Nanobody variants against a glutaredoxin domain-containing protein

The target was a glutaredoxin domain-containing protein from Bacteroidota.

Target sequence: MAESNKLKIFGTGWCPKSAILANHLQAEWIDFEFLNVETDAQAEQTVRNLYQGELKFPTVMFEEKHLKNPTILELNKFLKENNIDE

Starting nanobody, numbered sequentially rather than by an antibody scheme: EVQLLESGGGEVQPGGSLRLSCAASGFTYRIISMSWYRQAPGKQREWVSVIRPDGGTQYAESVKGRFTISRDNAKNTLYLQMSSLRAEDTAVYYCTSFTAAGPSGRRIRLYWGQGTLVTVKP

Predicted complex (target, then binder):
């Protein structure tokens, strides 16, 4: 079970936007989990619950807050607002 | 530790061709997908192509019809056949993989190679 306080990216292993977000977090040394919505039923359901049954990715989540398909600028703002820059 | 080692970059005239290779090694669990990205000087890194677990391929619009991605599963080697090269294709090309972080493949990790330089002369 993923930790509830850990930053998560919900996406696929072939979505370019998912890869760009993951690479950005790795380059910034930010701890996160990448959850594969195609092979993780809980991850899939989590995303569908956010979007009235639709599977929209990439989705970034922290402590019940989420961003749908963010730009790097939007992601950085989200990180700052949640004090994730460690 | 997972390693992605690119090769095949170099200088080429406009209209020329190159084949890039990326050898993957050191993974504990299966490779999910592999992709090519590129970054020109002063520009953001951009996606070029991906090969999915089922063998399906996708390409950025700017390279469709000119580039072909393929993978040799037995060797865990990714290829990018580039043809009809143009000056705007000049970039460092990076191989990437999403690799399973456990036996179920529910969690995955992204790995990047160090890149190989492609220069299309003016």
């Amino acid at each position: 079970m993923a930790e509830s306080n850990k930053l998560k990216i919900f996406g696929t292993g072939w979505c370019p936007k998912s890869a760009i977000l993951a690479n950005h977090l790795q380059a910034e040394w930010i701890d996160f989990e990448f959850l594969n919505v195609e092979t993780d039923a809980q991850a899939e359901q989590t995303v569908r619950n956010l979007y009235q049954g639709e599977l929209k990715f990439p989705t970034v989540m922290f402590e019940e807050k989420h961003l749908k398909n963010p730009t790097i600028l939007e992601l950085n703002k989200f990180l700052k607002e949640n004090n994730i820059d460690e | 530790e997972v390693q992605l080692l690119e090769s095949g970059g170099g200088e080429v005239q406009p209209g020329g061709s190159l084949r890039l290779s990326c050898a993957a090694s050191g993974f504990t669990y299966r490779i999910i997908s592999m992709s090519w990205y590129r970054q020109a000087p002063g520009k953001q890194r951009e996606w070029v192509s991906v090969i999915r677990p089922d063998g399906g391929t996708q390409y950025a619009e700017s390279v469709k019809g000119r580039f072909t991605i393929s993978r040799d599963n037995a060797k865990n080697t990714l290829y990018l056949q580039m043809s009809s090269l143009r000056a705007e294709d000049t970039a460092v090309y990076y191989c990437t993989s999403f690799t399973a972080a456990g036996p179920s493949g529910r969690r995955i990790r992204l790995y990047w190679g160090q890149g190989t330089l492609v220069t299309v002369k003016p």

All structures and binding effects here are model predictions, and experiments might show otherwise.

1. The first candidate changed binder phenylalanine 98 to asparagine in CDR3, where the ring had rested against target Gly13, Ala19 and Phe34. It ranked far lower than the starting design, which remained the baseline. No reliable binding pose emerged, probably because a small polar amide could not replace the ring's nonpolar packing.

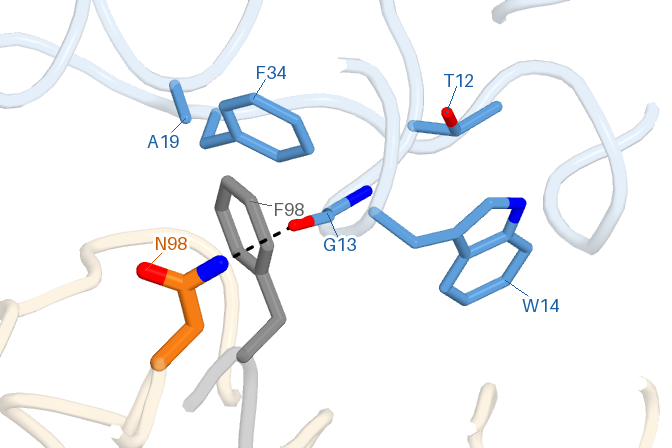
Phenylalanine 98 to asparagine near target Gly13, Ala19 and Phe34, with the old side chain gray, the new one orange and target residues blue. Dashes in these pictures mark polar contacts in a single prediction; the description keeps to bonds found in a majority of the models.

2. This candidate combined arginine 52 to lysine and glutamine 58 to glutamate in CDR2 with glycine 105 to serine in CDR3. Arg52 had packed against target Trp14, Gln58 had grazed it, and Gly105 had made a backbone hydrogen bond to target Thr39. The candidate ranked higher and became the baseline. Lys52 and Ser105 kept those contacts, Glu58 had no lasting partner, and binder Ser33 and Pro53 now also met Trp14. Fuller enclosure of that ring may have helped, though no single edit could be credited.

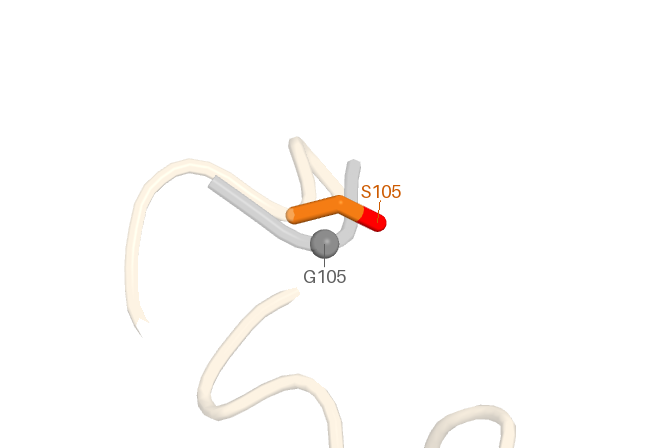
Glycine 105 to serine, with no target residue close enough to be drawn.

3. Changing serine 105 to tyrosine altered the binder residue whose backbone bonded to target Thr39. The candidate was predicted to bind worse and could not be placed with confidence. A bulky ring may have fitted poorly in a stretch of loop that accepted glycine and serine.

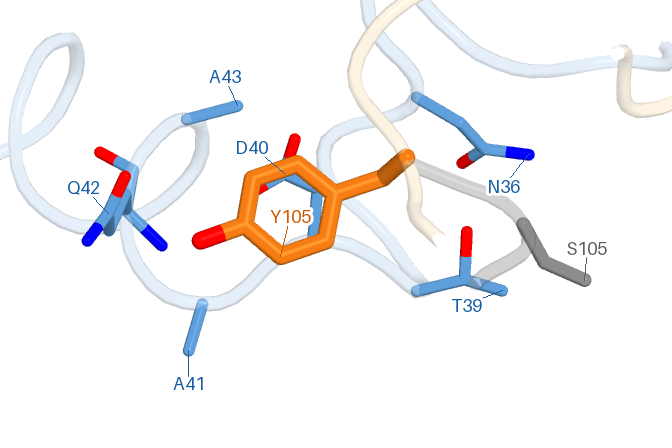
Serine 105 to tyrosine, overlaid on the earlier pose near target Asn36, Thr39 and Asp40.

4. Three binder edits came together: lysine 52 to valine, phenylalanine 98 to asparagine and leucine 110 to glutamate. On the target, Lys52 had touched Trp14, Phe98 had covered Gly13, Ala19 and Phe34, and Leu110 had lain against helix residues Ala19 and Ala22. The set ranked far lower, with no dependable pose. Asn98 had already been damaging alone, and a charge beside two alanines may have added to the cost.

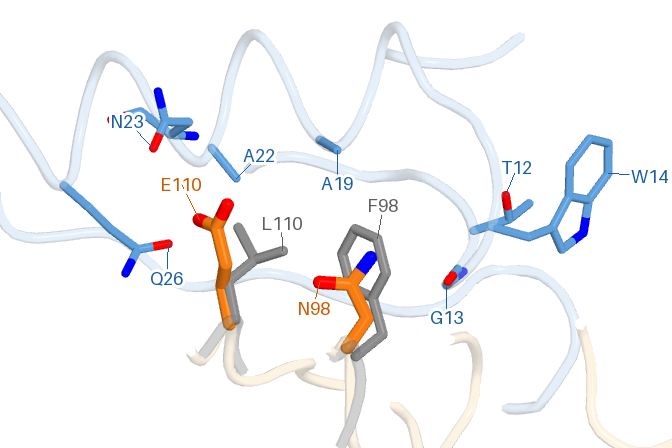
Phenylalanine 98 to asparagine and leucine 110 to glutamate, overlaid on the earlier pose near target Gly13, Ala19 and Ala22.

5. The same binder positions, facing target Trp14, the Phe34 patch and the helix, received lysine 52 to phenylalanine, phenylalanine 98 to leucine and leucine 110 to asparagine. Predicted binding was much worse, and the pose was uncertain. Reduced nonpolar coverage at 98 and 110 was a plausible cause, but the three effects could not be separated.

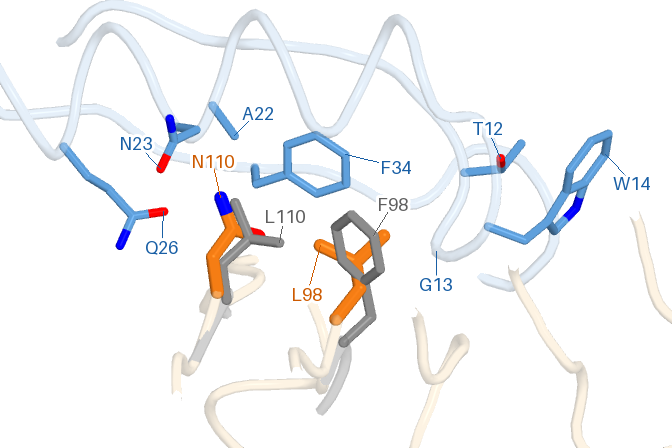
Phenylalanine 98 to leucine and leucine 110 to asparagine, overlaid on the earlier pose near target Gly13, Ala22 and Phe34.

6. A single edit, lysine 52 to isoleucine, replaced a CDR2 side chain lying against target Trp14. It was predicted to destabilize the complex severely, leaving no clear binding arrangement. Lysine and arginine can lay a flexible chain along an aromatic ring and hold a positive charge nearby, which the shorter, branched isoleucine presumably could not imitate.

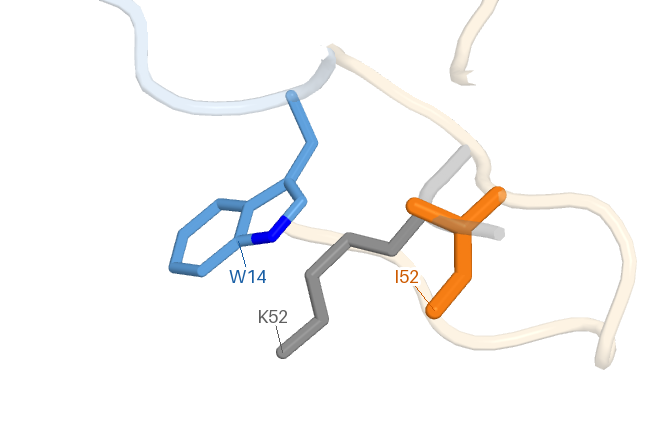
Lysine 52 to isoleucine, overlaid on the earlier pose beside target Trp14.

7. In CDR3, arginine 107 to leucine was paired with leucine 110 to tryptophan. Arg107 had formed a salt bridge with target Glu33, while Leu110 had contacted target Ala19 and Ala22. The pair ranked far below the baseline and gave no trustworthy pose. The lost charge pairing, crowding at the helix or both could have been responsible.

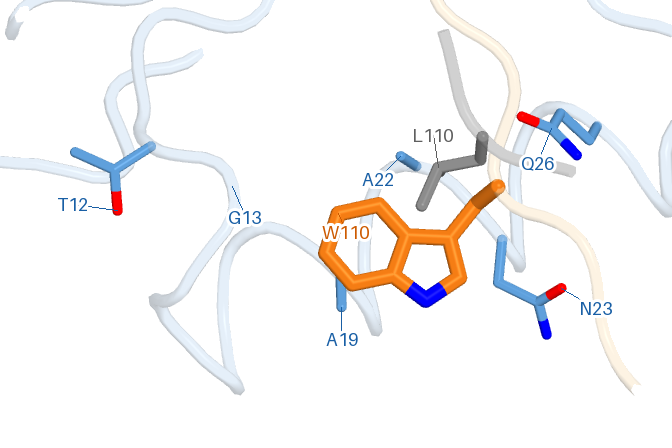
Leucine 110 to tryptophan near target Ala19, Ala22, Asn23 and Gln26.

8. The next candidate carried arginine 107 to asparagine and isoleucine 108 to proline. Binder Arg107 had paired with target Glu33, and Ile108 had held target Phe34 through packing and a hydrogen bond between backbones. Binding was predicted to be far worse, with no settled pose. Proline lacks an amide hydrogen and restricts the backbone, so it may have disrupted pairing with the target strand, compounding the loss of charge.

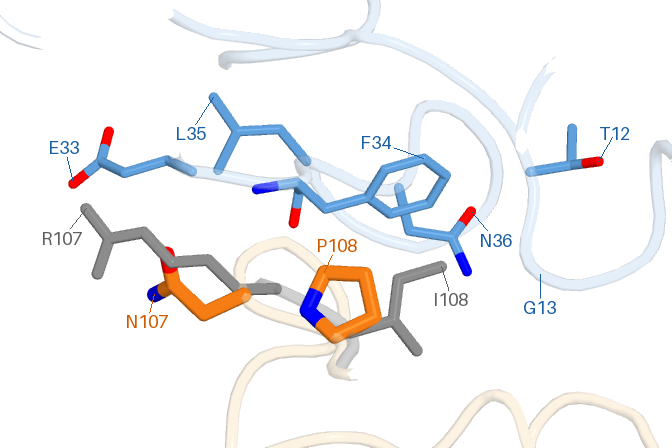
Isoleucine 108 to proline and arginine 107 to asparagine, overlaid on the earlier pose near target Glu33, Phe34 and Asn36.

9. Arginine 106 to leucine replaced a binder residue that had formed a salt bridge with target Asp40 and a backbone hydrogen bond with target Asn36. This candidate ranked lower. Leu106 still leaned on Asp40, but both polar interactions disappeared, suggesting that packing alone was a poor substitute beside an acidic residue.

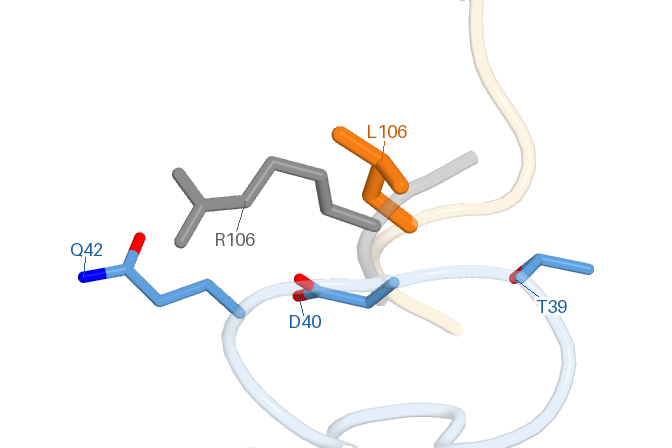
Arginine 106 to leucine near target Thr39, Asp40 and Gln42.

10. Phenylalanine 98 to tryptophan, arginine 106 to serine and isoleucine 108 to tyrosine were made together in CDR3. Phe98 and Ile108 had both touched target Phe34, and Arg106 had engaged target Asn36 and Asp40. The combination was predicted to destabilize the complex greatly, and its contacts could not be assigned. Two enlarged side chains may have competed for room around Phe34, while serine offered no charge.

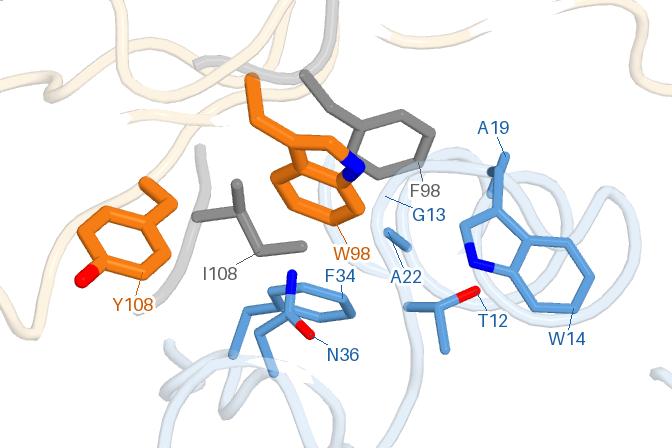
Phenylalanine 98 to tryptophan and isoleucine 108 to tyrosine near target Gly13, Ala19 and Phe34.

11. Each CDR took one edit: isoleucine 32 to leucine, proline 53 to phenylalanine and arginine 107 to lysine. The old residues had contacted target Gly13, Trp14 and Glu33, respectively. The candidate ranked much lower and lacked a reliable pose. Replacing the rigid proline was chemically the most drastic change, but the two conservative edits could also have contributed.

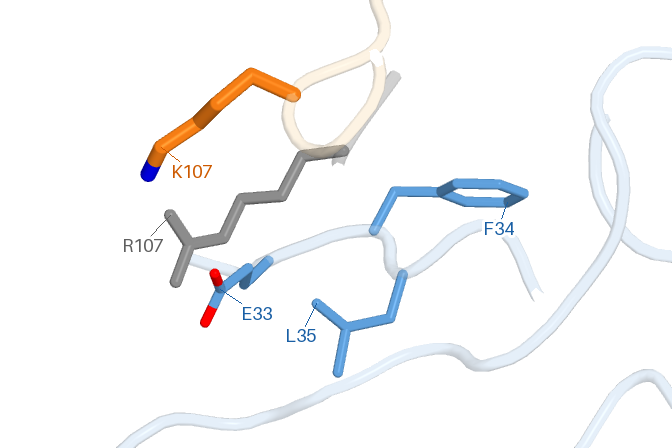
Arginine 107 to lysine near target Glu33, Phe34 and Leu35.

12. Serine 105 to glutamine accompanied isoleucine 108 to tyrosine, at binder positions that had bonded through their backbones to target Thr39 and Phe34, respectively. Predicted binding fell sharply, and no convincing pose was found. Tyr108 was shared with candidate 10, which hinted that its ring was too large, although neither candidate isolated it.

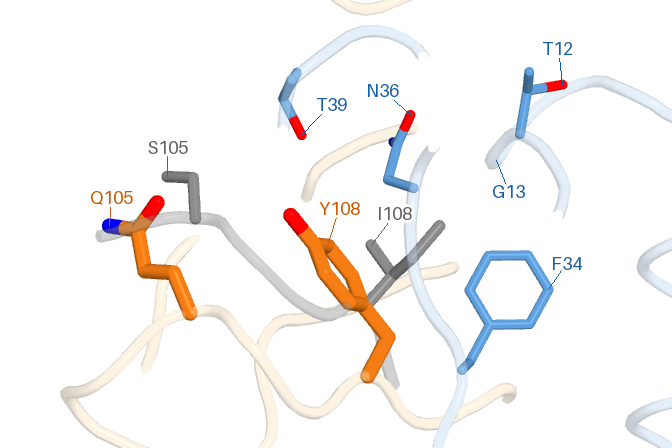
Isoleucine 108 to tyrosine and serine 105 to glutamine near target Phe34, Asn36 and Thr39.

13. This candidate changed binder phenylalanine 98 to serine and leucine 110 to threonine. Between them, the old side chains had covered target Gly13, Ala19, Ala22 and Phe34. It ranked lower. Ser98 touched Gly13 and hydrogen-bonded to its backbone, Thr110 only brushed target Gln26 and Phe34, and binder Tyr37 gained contact with target Ile20. These interactions seemed to compensate only partly for the lost nonpolar packing.

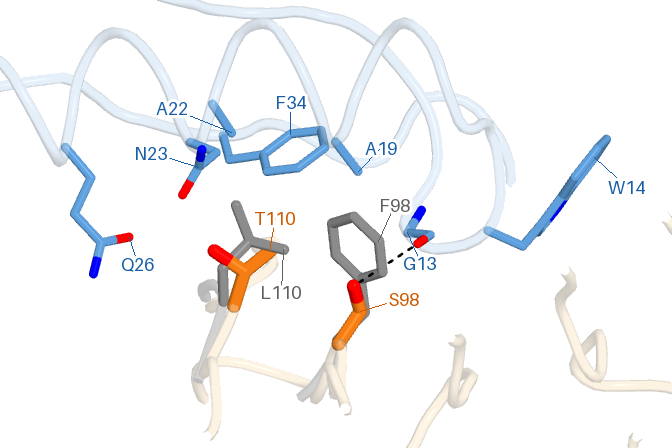
Phenylalanine 98 to serine and leucine 110 to threonine near target Gly13, Ala19, Gln26 and Phe34.

14. Arginine 107 to tyrosine exchanged the binder's salt-bridge partner for target Glu33 for an aromatic residue. The candidate was predicted to bind worse. Tyr107 lay against target Glu33 and Leu35, but the added packing apparently did not make up for the missing positive charge.

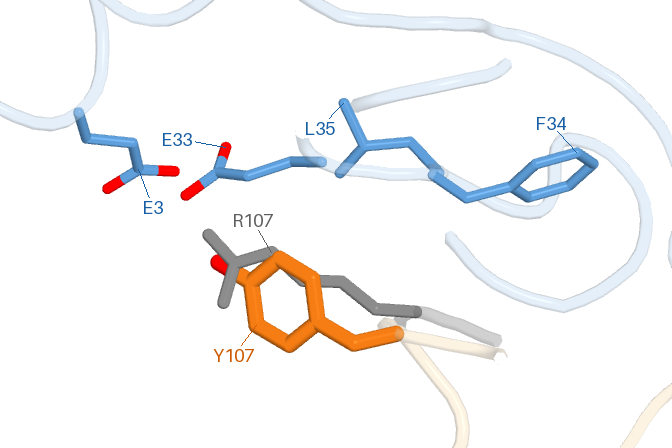
Arginine 107 to tyrosine near target Glu3, Glu33 and Leu35.

15. Two binder side chains were trimmed, serine 33 to alanine and isoleucine 108 to valine. Ser33 had hydrogen-bonded to the backbone of target Gly13 and touched target Trp14, while Ile108 had packing and backbone contacts with target Phe34. The edits were predicted to destabilize the complex. Both new residues kept their packing partners but lost their hydrogen bonds, and either loss could have explained the decline.

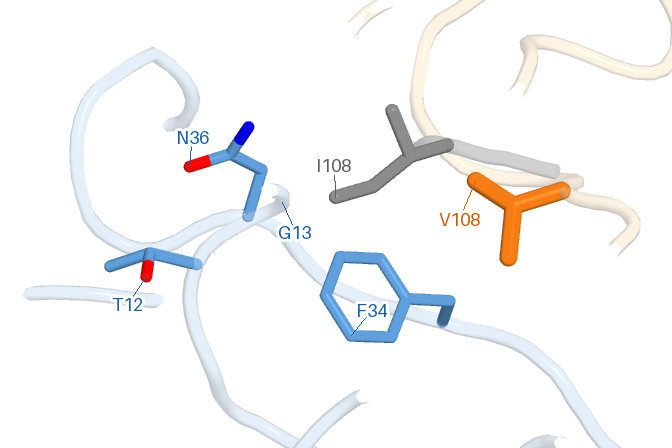
Isoleucine 108 to valine near target Gly13, Phe34 and Asn36.

16. Isoleucine 108 to leucine moved a branch in the binder side chain resting on target Phe34. This candidate was predicted to bind better and became the baseline. Leu108 kept the packing and backbone bond with Phe34 and also reached target Asn36, to which binder Ser105 gained a backbone hydrogen bond. The closer fit there seemingly outweighed two losses: binder Ser33 no longer packed against target Trp14, and binder Arg106 gave up its salt bridge with target Asp40.

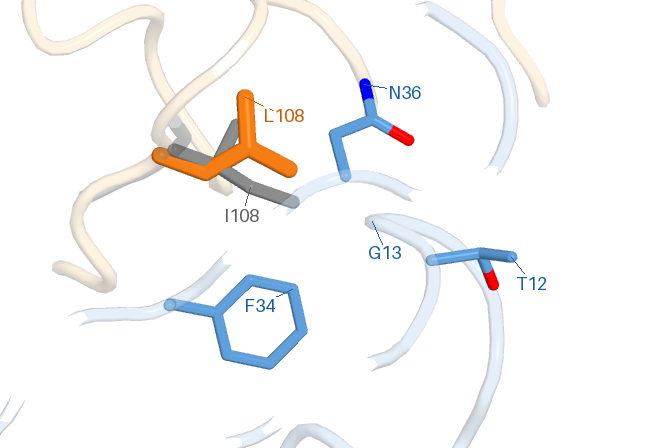
Isoleucine 108 to leucine near target Phe34 and Asn36.

17. Lysine 52 to arginine, phenylalanine 98 to methionine and serine 104 to arginine were combined in the binder. On the target, Lys52 had met Trp14, Phe98 had covered Gly13, Ala19 and Phe34, and Ser104 had just reached Thr39. The result ranked far lower, with its placement unresolved. Since the starting design had accommodated Arg52, losing the ring at 98 or adding bulk and charge at 104 seemed likelier causes.

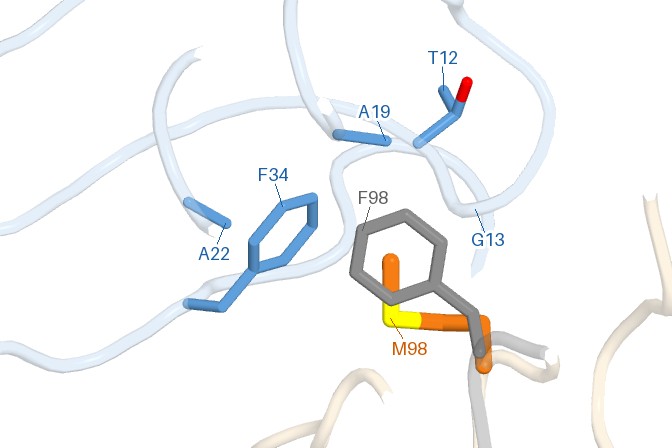
Phenylalanine 98 to methionine near target Gly13, Ala19 and Phe34.

18. Alanine 100 to tyrosine enlarged a CDR3 residue that had no consistent contact with the target. The candidate ranked lower than the baseline. Tyr100 found no stable partner either, although binder Tyr37 gained packing against target Pro16. The contacts did not explain the decline.

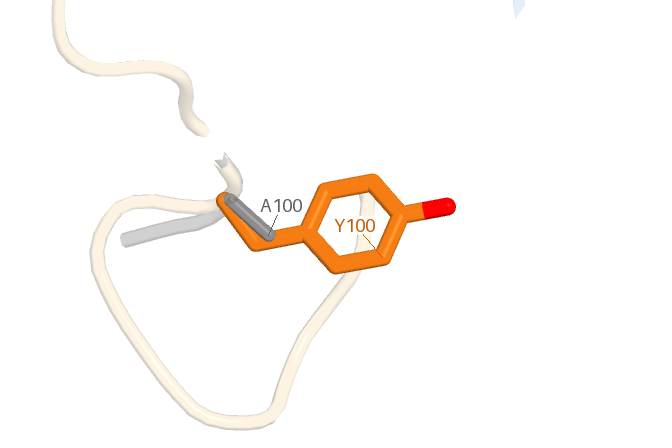
Alanine 100 to tyrosine, with no target residue close enough to be drawn.

19. Alanine 100 to tyrosine was paired with leucine 108 to isoleucine. Binder Ala100 had lacked a regular partner, whereas Leu108 had touched target Phe34 and Asn36. The pair was predicted to stabilize the complex, and both edits were kept. Tyr100 still made no lasting contact, but Ile108 now packed against target Phe32 and Phe34. Binder Ser105 and Arg106 released their backbone bonds around target Asn36 and Thr39, and Arg106 gained a salt bridge with target Glu3. Binder Ile32 and Ser33 picked up packing against target Gly13 and Trp14, respectively. Tyr100 may have favored a shifted CDR3 arrangement that suited isoleucine at 108 better than leucine.

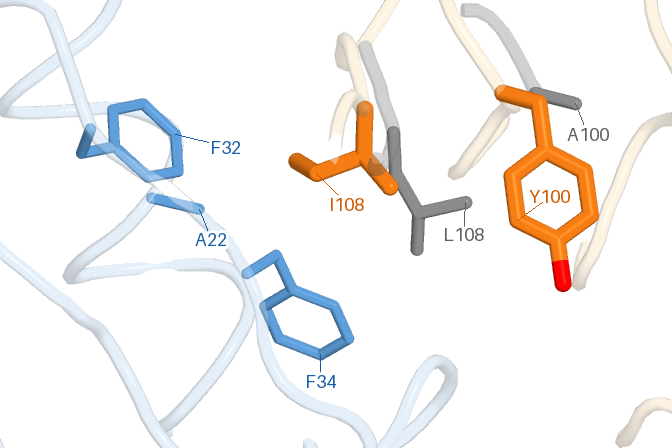
Leucine 108 to isoleucine and alanine 100 to tyrosine near target Ala22, Phe32 and Phe34, with the old binder overlaid on the new pose.

Candidate 19 was the best design overall and ranked far higher than the start, with a confidently predicted interface. Its net edits were arginine 52 to lysine, glutamine 58 to glutamate, alanine 100 to tyrosine and glycine 105 to serine.

Final sequence: EVQLLESGGGEVQPGGSLRLSCAASGFTYRIISMSWYRQAPGKQREWVSVIKPDGGTEYAESVKGRFTISRDNAKNTLYLQMSSLRAEDTAVYYCTSFTYAGPSSRRIRLYWGQGTLVTVKP

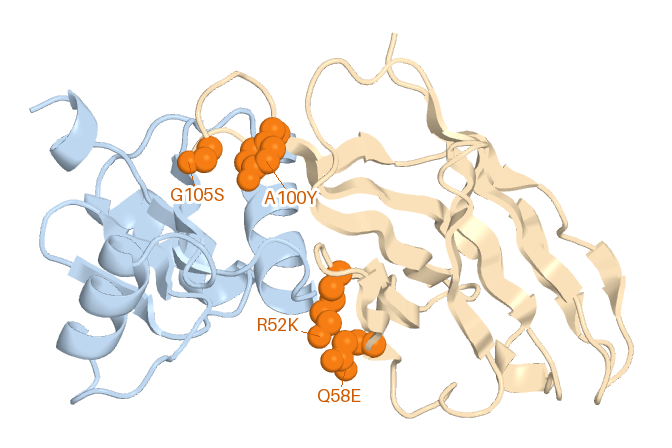
The whole final complex, with the target pale blue, the binder pale orange and side chains that differ from the start as orange spheres.

The predictions favored a binder that surrounded target Trp14 with Ser33, Val50, Pro53 and a long, positively charged side chain at 52. Binder Ser33 also hydrogen-bonded to the backbone of target Gly13, and framework Trp47 covered target Pro16. Binder Phe98 spanned target Gly13, Ala19 and Phe34, and every candidate that replaced it ranked lower, though only asparagine was tried alone. Along the target helix, the favored design placed nonpolar Leu110 against Ala19, Ala22 and Asn23, with framework Trp112 hydrogen-bonding to Asn23.

Along the target strand, the predictions favored arginines at binder positions 106 and 107, followed by isoleucine or leucine at 108. In the final complex, Arg106 paired with target Glu3 and Glu33 and bonded to the backbone of target Phe34. Arg107 paired with target Asp31 and bonded to the backbone of target Phe32, despite the like charge of target Lys6 nearby. The preference at 108 depended on the rest of the loop: leucine ranked higher with Ala100, and isoleucine with Tyr100. The clearest binder changes to avoid were isoleucine at 52, asparagine at 98, tyrosine at 105 and uncharged replacements for either arginine. Proline or tyrosine at 108 and polar or oversized residues at 110 also looked unfavorable, but were seen only alongside other edits.